Interviewer: The target is a MaoC family dehydratase from Sphingomonadales: MVAGSPLPVLEVSISRQDLVRYAGVADDYLPRHWDQAMMQEQGFPDVVVHGWLGTAHLLRAVGQVLSPDEWSLSQYSVRYRRPLYPGMVTCEGEVIAAEPGIRRVSARMLDCDRNVATTAELLYGARTVTNAV

The starting nanobody, numbered sequentially rather than by an antibody scheme, is: QVQLQESGGGLVQAGGSLRLSCAASRSITDDYNMNWYRQPPGMQRELVATIMPGNSTYYADSVKGRFTISRDRARNTVYLQMNSLKPEDTGVYYCNARDPDDYDLNAYSYWGQGTQVTVSS

A model of the two together, with the target as the first chain:
């Protein structure tokens, strides 16, 4: 893998049921994630996806090329640029630096209209390998 | 401060069309959720359509396929094209602008004064 290598594109369907499930896992029950009527009264067309759920999908997409068995996430920076609503989303990105034991990744999540909703810069270090005999 | 002014309402027979306009006093239509709400007689106000900064749109099920929301960035104006109108579309139509990044229930949004739409059978 070399600098400039694109990540495989990952398409994900995020449902309102997924948000309910994630709310329980994350202990995040803020009404913006489940109260559709309130959101519509406040000028939003729908509930919004938890920022960390979107980020988790980005990390899963990177994990397809940077295996968690071989690479450990050491630093990250995430920016939430726009609300992400339930529906079809796309994870994209590229390796921006590749040195021995180091990988830097630029990744983004796109909504169904290909607007950038979330951006991330991720730094990975190679895991120490223990040889078995 | 932003002012929103609706226009284009009126009386129309069922099956007819109207085009509502929402003119903003300054350039906000690119950065805000721009919404059309309606308030039928004796009923609560309801969201009809939204156009978001990325040009994604939302329509209530009751108007899907008949109404189209659009934006003219140069004129700071949002439109609601209403086709195949029905008597149940009767009500006061309001334009609204909401910051999409501010989820505080007390957050400020901007409302127009409303324009009457009456659809006769």
């Amino acid at each position: 893998m070399v600098a400039g290598s694109p990540l495989p594109v990952l398409e994900v369907s995020i449902s309102r049921q997924d948000l309910v499930r994630y709310a329980g896992v994350a202990d995040d029950y803020l009404p913006r994630h489940w109260d559709q009527a309130m959101m519509q009264e406040q000028g939003f067309p729908d509930v919004v996806v938890h920022g960390w759920l979107g980020t988790a999908h980005l990390l899963r997409a990177v994990g397809q090329v940077l295996s968690p068995d071989e690479w450990s996430l050491s630093q990250y920076s995430v920016r939430y640029r726009r609300p992400l609503y339930p529906g079809m989303v796309t994870c994209e990105g590229e390796v921006i630096a590749a040195e021995p034991g180091i990988r830097r990744v630029s990744a983004r999540m796109l909504d169904c209209d290909r607007n950038v909703a979330t951006t991330a810069e991720l730094l990975y270090g190679a895991r120490t390998v223990t040889n078995a005999v | 401060q932003v002012q929103l002014q609706e226009s284009g309402g009126g009386l129309v027979q069922a099956g007819g069309s109207l085009r509502l306009s929402c003119a903003a006093s300054r350039s906000i239509t690119d950065d805000y959720n721009m919404n059309w709400y309606r308030q039928p007689p004796g009923m609560q106000r309801e969201l009809v359509a939204t156009i978001m900064p990325g040009n994604s749109t939302y329509y209530a099920d009751s108007v899907k396929g008949r109404f189209t929301i659009s934006r003219d960035r140069a004129r700071n104006t949002v439109y609601l094209q209403m086709n195949s109108l029905k008597p149940e579309d009767t009500g006061v139509y309001y334009c609204n602008a909401r910051d999409p990044d501010d989820y505080d229930l007390n957050a400020y949004s901007y409302w127009g004064q409303g324009t009457q739409v009456t659809v006769s059978s």

Designer: Every structure and change in binding here comes from prediction, not measurement.

Interviewer: Any binding penalty from R98Y and Y103D, in the binder's CDR3 loop?

Designer: Yes, a large predicted penalty. Binder Arg98 starts out hydrogen bonded to target Gln42 and lying against Gly43 and Phe44, while binder Tyr103 covers target Arg32, Phe44, Val48 and Pro83. The mutant has no reliable placement. Aspartate probably suits that mostly nonpolar patch poorly, but either mutation could be responsible. The starting design remains the running best.

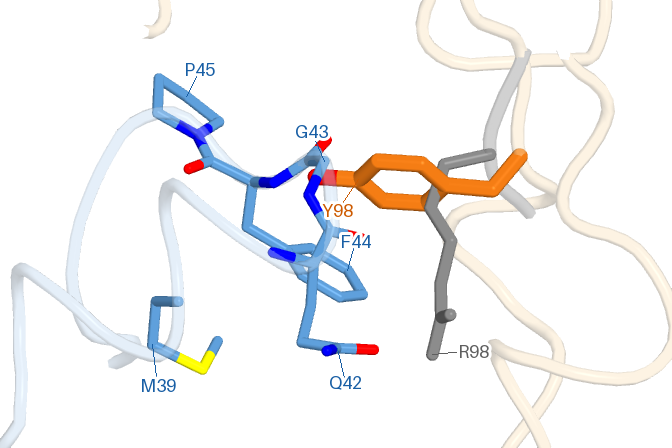
R98Y overlaid on the earlier pose near target Gln42, Gly43 and Phe44, with the old side chain gray, the new one orange and target residues blue. Each close-up shows one of several predicted models, with close polar atoms joined by dashes; a bond that most other predictions lack is treated as absent in the text.

Interviewer: How would you classify the effect of Y58F, D102Y and Y103N on binding: increased, decreased or unchanged?

Designer: About unchanged in the prediction, so none is kept. Binder Asn103 gives up the patch of target Arg32, Phe44, Val48 and Pro83, but the new Tyr102 takes it over, suggesting that one ring can stand in for its neighbor. In CDR2, Phe58 still rests on target Pro45 but, lacking the hydroxyl, loses the hydrogen bond to target Gln40.

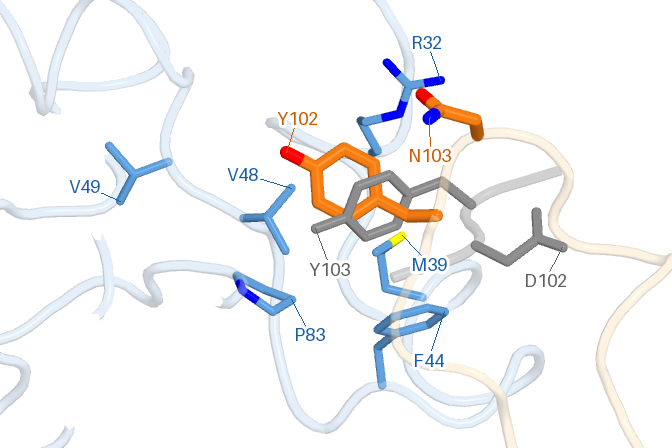
D102Y and Y103N beside target Arg32, Phe44, Val48 and Pro83.

Interviewer: Does the mutant with N33W, T50P and S56N retain less affinity than the running best?

Designer: Yes, it is predicted to retain far less. In the running best, binder Asn33 hydrogen bonds to the target's Gly43 backbone, binder Thr50 sits against target Pro45, and binder Ser56 bonds to target Asp113. No clear binding mode emerges afterward. Tryptophan may crowd the site, or proline may distort the binder's backbone.

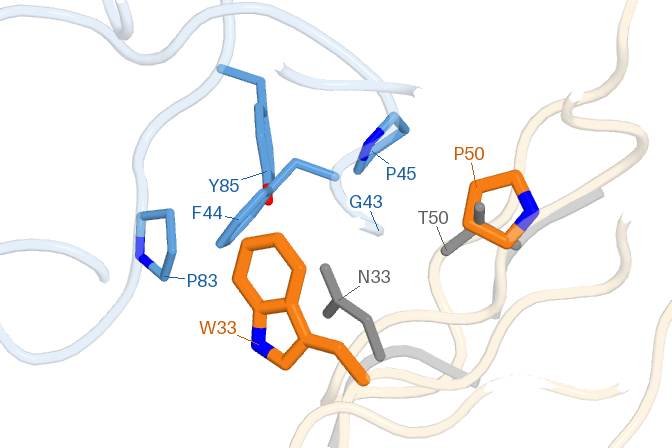
N33W and T50P overlaid on the earlier pose near target Gly43, Pro45 and Tyr85.

Interviewer: Any binding penalty from N33I, R98Y and D102W?

Designer: Yes, a heavy one is predicted, with no dependable pose. Isoleucine cannot reproduce the side-chain hydrogen bond from binder Asn33 to target Gly43, and bulky rings replace binder Arg98 and Asp102 near target Phe44. R98Y has now featured in both of its losses alongside other mutations, so its share is uncertain.

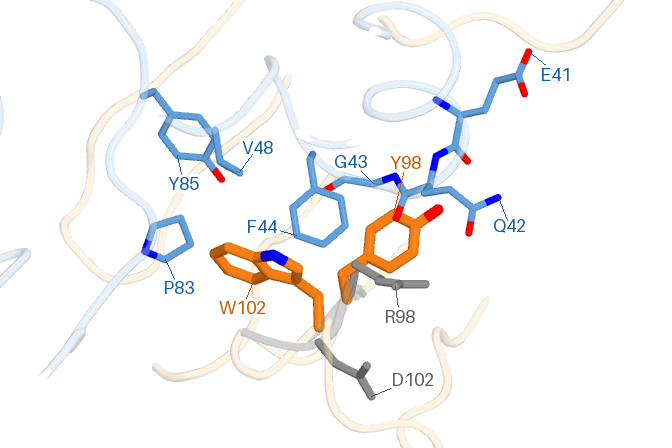
R98Y and D102W overlaid on the earlier pose near target Gln42, Phe44 and Pro83.

Interviewer: Classify binding with P100V and D102Y: increased, decreased or unchanged?

Designer: Increased, as modelled, making this the running best. Binder Val100 keeps proline's contact with target Pro83. Where Asp102 only grazed target Phe44, Tyr102 lies against target Arg32 and Val48, plausibly burying more surface.

The surroundings adjust too. The binder's Asp30 backbone bonds to target Arg82, its Asn33 bonds to target Tyr85, and its Tyr103 trades target Arg32 for Tyr80. Hydrogen bonds from binder Tyr37 to target Glu41 and binder Gly54 to target Asn115 drop out. The gain belongs to the pair of mutations.

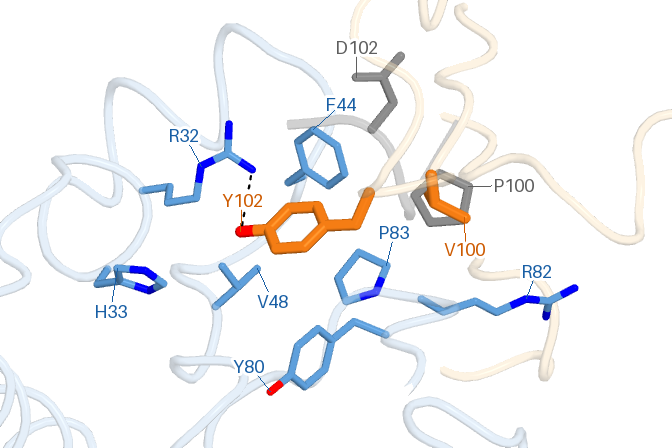
D102Y and P100V near target Arg32, Val48 and Pro83, with the old binder overlaid on the new pose.

Interviewer: Does adding R98V, D99N and L105M leave less affinity than the running best has?

Designer: No, it is predicted to hold more, and all three carry forward. Binder Val98 keeps arginine's packing against target Gly43 and Phe44, though not Gln42. Binder Met105 reaches target Phe44 and Pro83, where Leu105 had no lasting contact, and Asn99 merely brushes that phenylalanine, as Asp99 did. Binder Tyr102 gains packing and a backbone-to-backbone hydrogen bond with target Arg81, and binder Asn106 meets target Gln42. Better nonpolar cover around target Phe44 is a likely explanation.

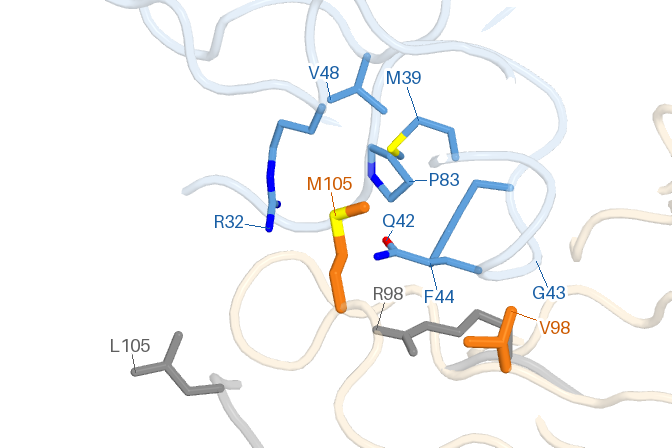
R98V and L105M beside target Gly43, Phe44 and Pro83.

Interviewer: Any penalty from N33L, T50S, G54T and V98L?

Designer: Yes, a large computed penalty, and the binder's position becomes uncertain. Leucine cannot make the hydrogen bonds that binder Asn33 offers target Gly43 and Tyr85. The other mutations alter the fit beside target Pro45, Asp113 and Phe44. Every mutant replacing Asn33 so far has fared badly, which suggests its amide matters.

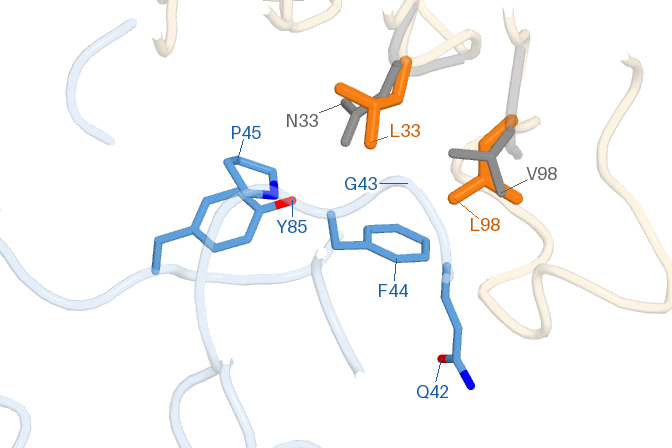
N33L and V98L overlaid on the earlier pose near target Gly43, Phe44 and Tyr85.

Interviewer: Is binding increased, decreased or unchanged by N106G and Y108P?

Designer: Essentially unchanged, by prediction, so the running best stands. Binder Asn106 hydrogen bonds to target Gln42 and touches Phe44, and glycine gives up both. Binder position 108 stays off the target with either residue. Those asparagine contacts seem dispensable, unless the proline offsets their loss.

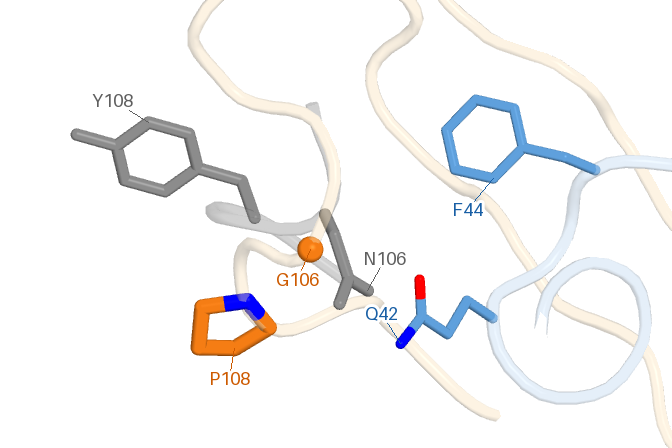
N106G and Y108P with target Gln42 and Phe44.

Interviewer: Does the mutant with T29S, N55G, N106G and A107E retain less affinity?

Designer: No, its predicted affinity is higher, and it becomes the running best. The contacts don't readily explain why. Binder positions 29 and 107 have no persistent contact before or after, position 55 still skims target Asp113, and Gly106 loses the bond to target Gln42. Binder Met105 does gain contact with target Arg32, so the loop may settle differently.

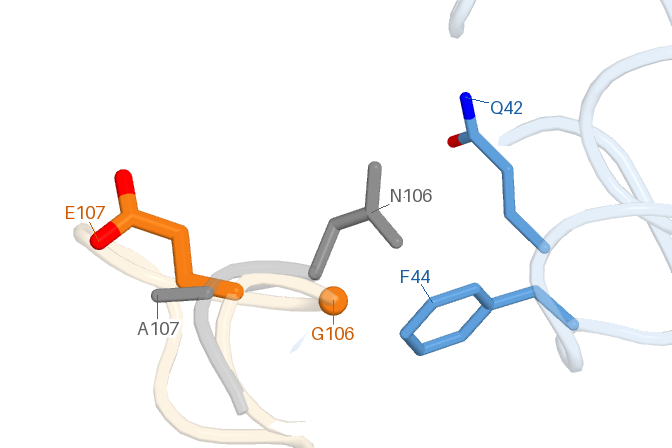
N106G and A107E with target Gln42 and Phe44.

Interviewer: Any binding penalty from I28T, Y103N and S109G?

Designer: Yes, a severe one is predicted, with no trustworthy pose. Binder Tyr103 had been lying against target Tyr80, and asparagine removes its ring. Binder Ile28 and Ser109 had no sustained target contact, so any harm there would presumably act through the nanobody's own shape.

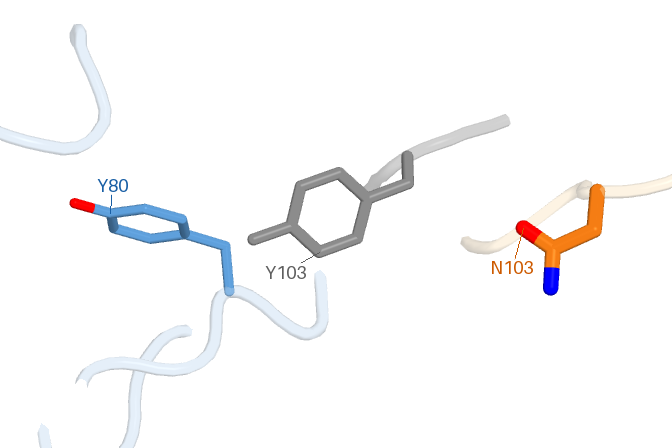
Y103N overlaid on the earlier pose beside target Tyr80.

Interviewer: Classify the effect of D30S and S109G: is binding increased, decreased or unchanged?

Designer: Decreased, and sharply, in the prediction. Binder Ser30 keeps the backbone hydrogen bond to target Arg82, and position 109 remains off the target, so these contacts don't account for it. Possibly the arginine favors a negative charge nearby, or glycine makes the base of CDR3 too flexible.

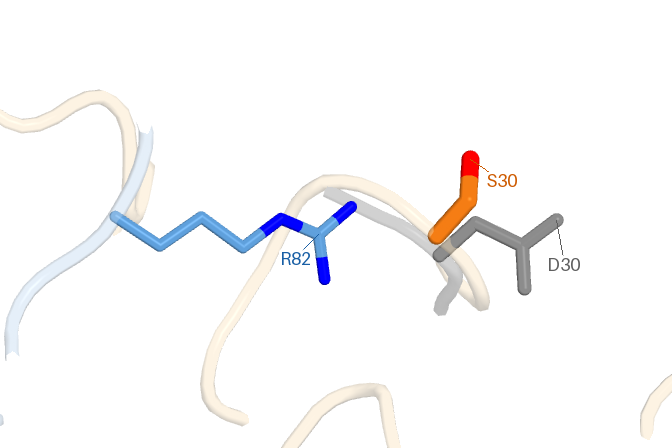
D30S beside target Arg82.

Interviewer: Does the mutant with just Y103N and S109G retain less affinity?

Designer: Yes, far less is expected, so the earlier loss doesn't require I28T. The binder again loses the ring that meets target Tyr80, and cannot be placed reliably. Y103N was tolerated alongside Y58F and D102Y, so either Tyr103 matters more in this remodelled loop or S109G does the damage.

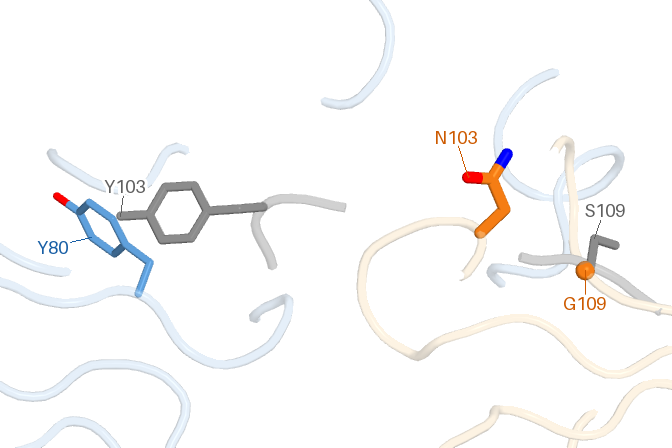
Y103N and S109G overlaid on the earlier pose with target Tyr80.

Interviewer: Any penalty from I28T, D104L and S109G?

Designer: Yes, a large predicted penalty, with no settled binding mode. None of these binder positions held a steady contact, so the cause appears indirect. All the S109G mutants have fallen far behind, which points toward Ser109 supporting the loop, although it is never changed alone.

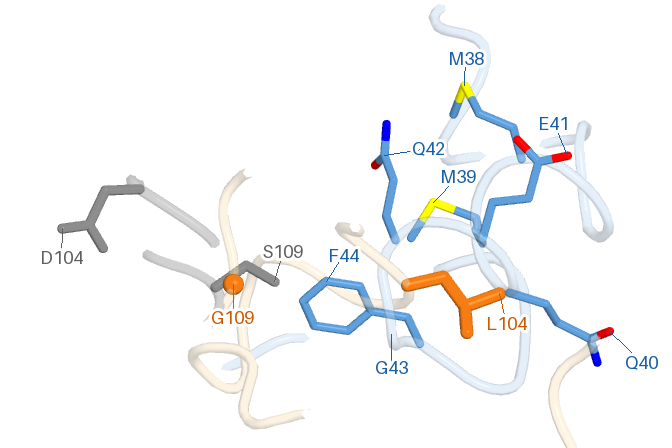
D104L and S109G overlaid on the earlier pose with the target stretch from Met38 to Phe44.

Interviewer: With P53K and D101E, is binding increased, decreased or unchanged?

Designer: Greatly decreased, as computed, and the pose is unresolved. Binder Pro53 only grazed target Arg82 and Asn115, and binder Asp101 only grazed target Arg81. Such light contacts explain little. Lysine might bring an unwelcome positive charge near target Arg82, or losing proline might loosen CDR2.

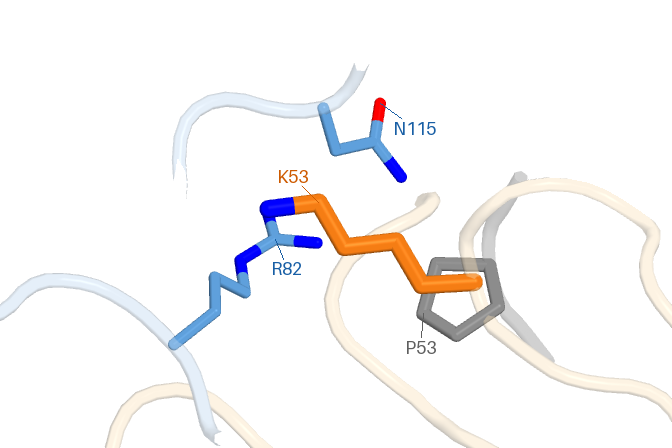
P53K overlaid on the earlier pose near target Arg82 and Asn115.

Interviewer: Does the mutant with D30S, Y58F, Y103G and G106D retain less affinity?

Designer: Yes, much less in the model, and it docks differently. Binder residue 58 leaves target Gln40 and Pro45 for Tyr76 and Ser77. Binder Ser30 loses the backbone bond to target Arg82, Gly103 only skims the target's Tyr80 region, and binder Asp106 finds no stable partner. Removing several anchors together may undo the original orientation.

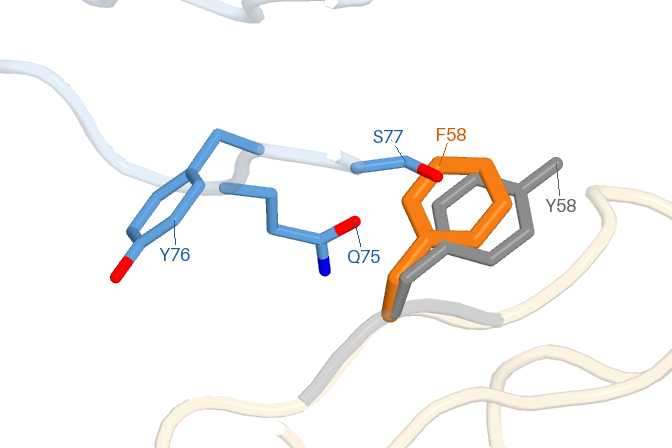
Y58F near target Gln75, Tyr76 and Ser77, with the old binder overlaid on the new pose.

Interviewer: Any binding penalty from N33I, S56N and M105W?

Designer: Yes, a steep one is predicted, with no convincing pose. The mutations remove the binder amide that bonds to target Gly43 and Tyr85, and replace the serine that bonds to target Asp113. They also put a rigid ring where flexible Met105 fits among target Arg32, Phe44 and Pro83. Any of these could hurt.

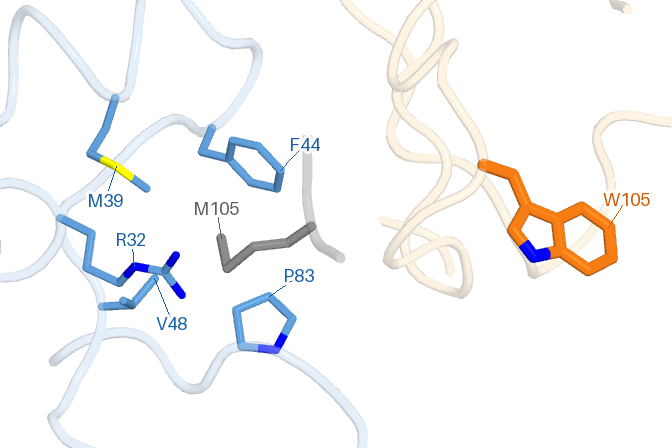
M105W overlaid on the earlier pose near target Arg32, Phe44 and Pro83.

Interviewer: Classify binding with Y58F and G106D: increased, decreased or unchanged?

Designer: Decreased by a wide predicted margin, and the placement is doubtful. Binder Phe58 lacks the hydroxyl that bonds to target Gln40, but an earlier mutant tolerated that. Suspicion therefore leans toward binder Asp106, which puts a charge near target Phe44 where neutral asparagine and glycine both served. The two effects aren't separated, though.

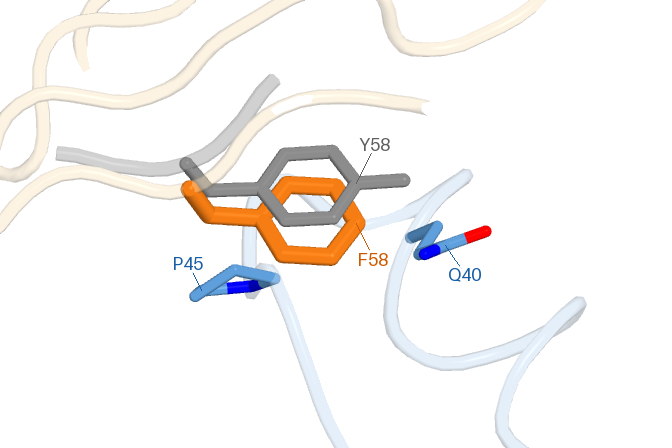
Y58F with target Gln40 and Pro45.

Interviewer: Which design is best overall?

Designer: The one carrying T29S, N55G, R98V, D99N, P100V, D102Y, L105M, N106G and A107E. It has a well-defined modelled interface and is predicted to bind far better than the start: QVQLQESGGGLVQAGGSLRLSCAASRSISDDYNMNWYRQPPGMQRELVATIMPGGSTYYADSVKGRFTISRDRARNTVYLQMNSLKPEDTGVYYCNAVNVDYYDMGEYSYWGQGTQVTVSS

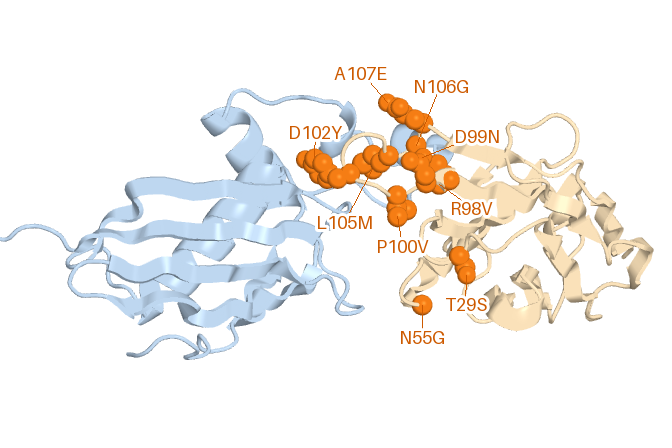
The whole final complex, with the target pale blue, the binder pale orange and side chains that differ from the start as orange spheres.

Interviewer: What does this target want from a binder?

Designer: The predictions favor nonpolar CDR3 side chains of modest size around target Phe44 and Pro83, here Val98, Val100 and Met105. They favor aromatic rings at binder 102 and 103 against target Tyr80, with Tyr102 also pairing with the target's Arg81 backbone. Target Arg82 takes a salt bridge from binder Asp31 and a backbone hydrogen bond from binder Asp30.

Elsewhere they favor polar partners. Binder Asn33, Asn35 and Tyr37 bond to the target backbone around Gly43, binder Ser56 to target Asp113, and binder Tyr58 to target Gln40, while binder Thr50 and Met52 cover target Pro45.

The warnings all come from combined mutations, but the predictions argue against hydrophobic replacements for binder Asn33, large rings at 98 or 105, aspartate at 103 or 106, and giving up Ser109 or Pro53, which may shape the loops while hardly meeting the target.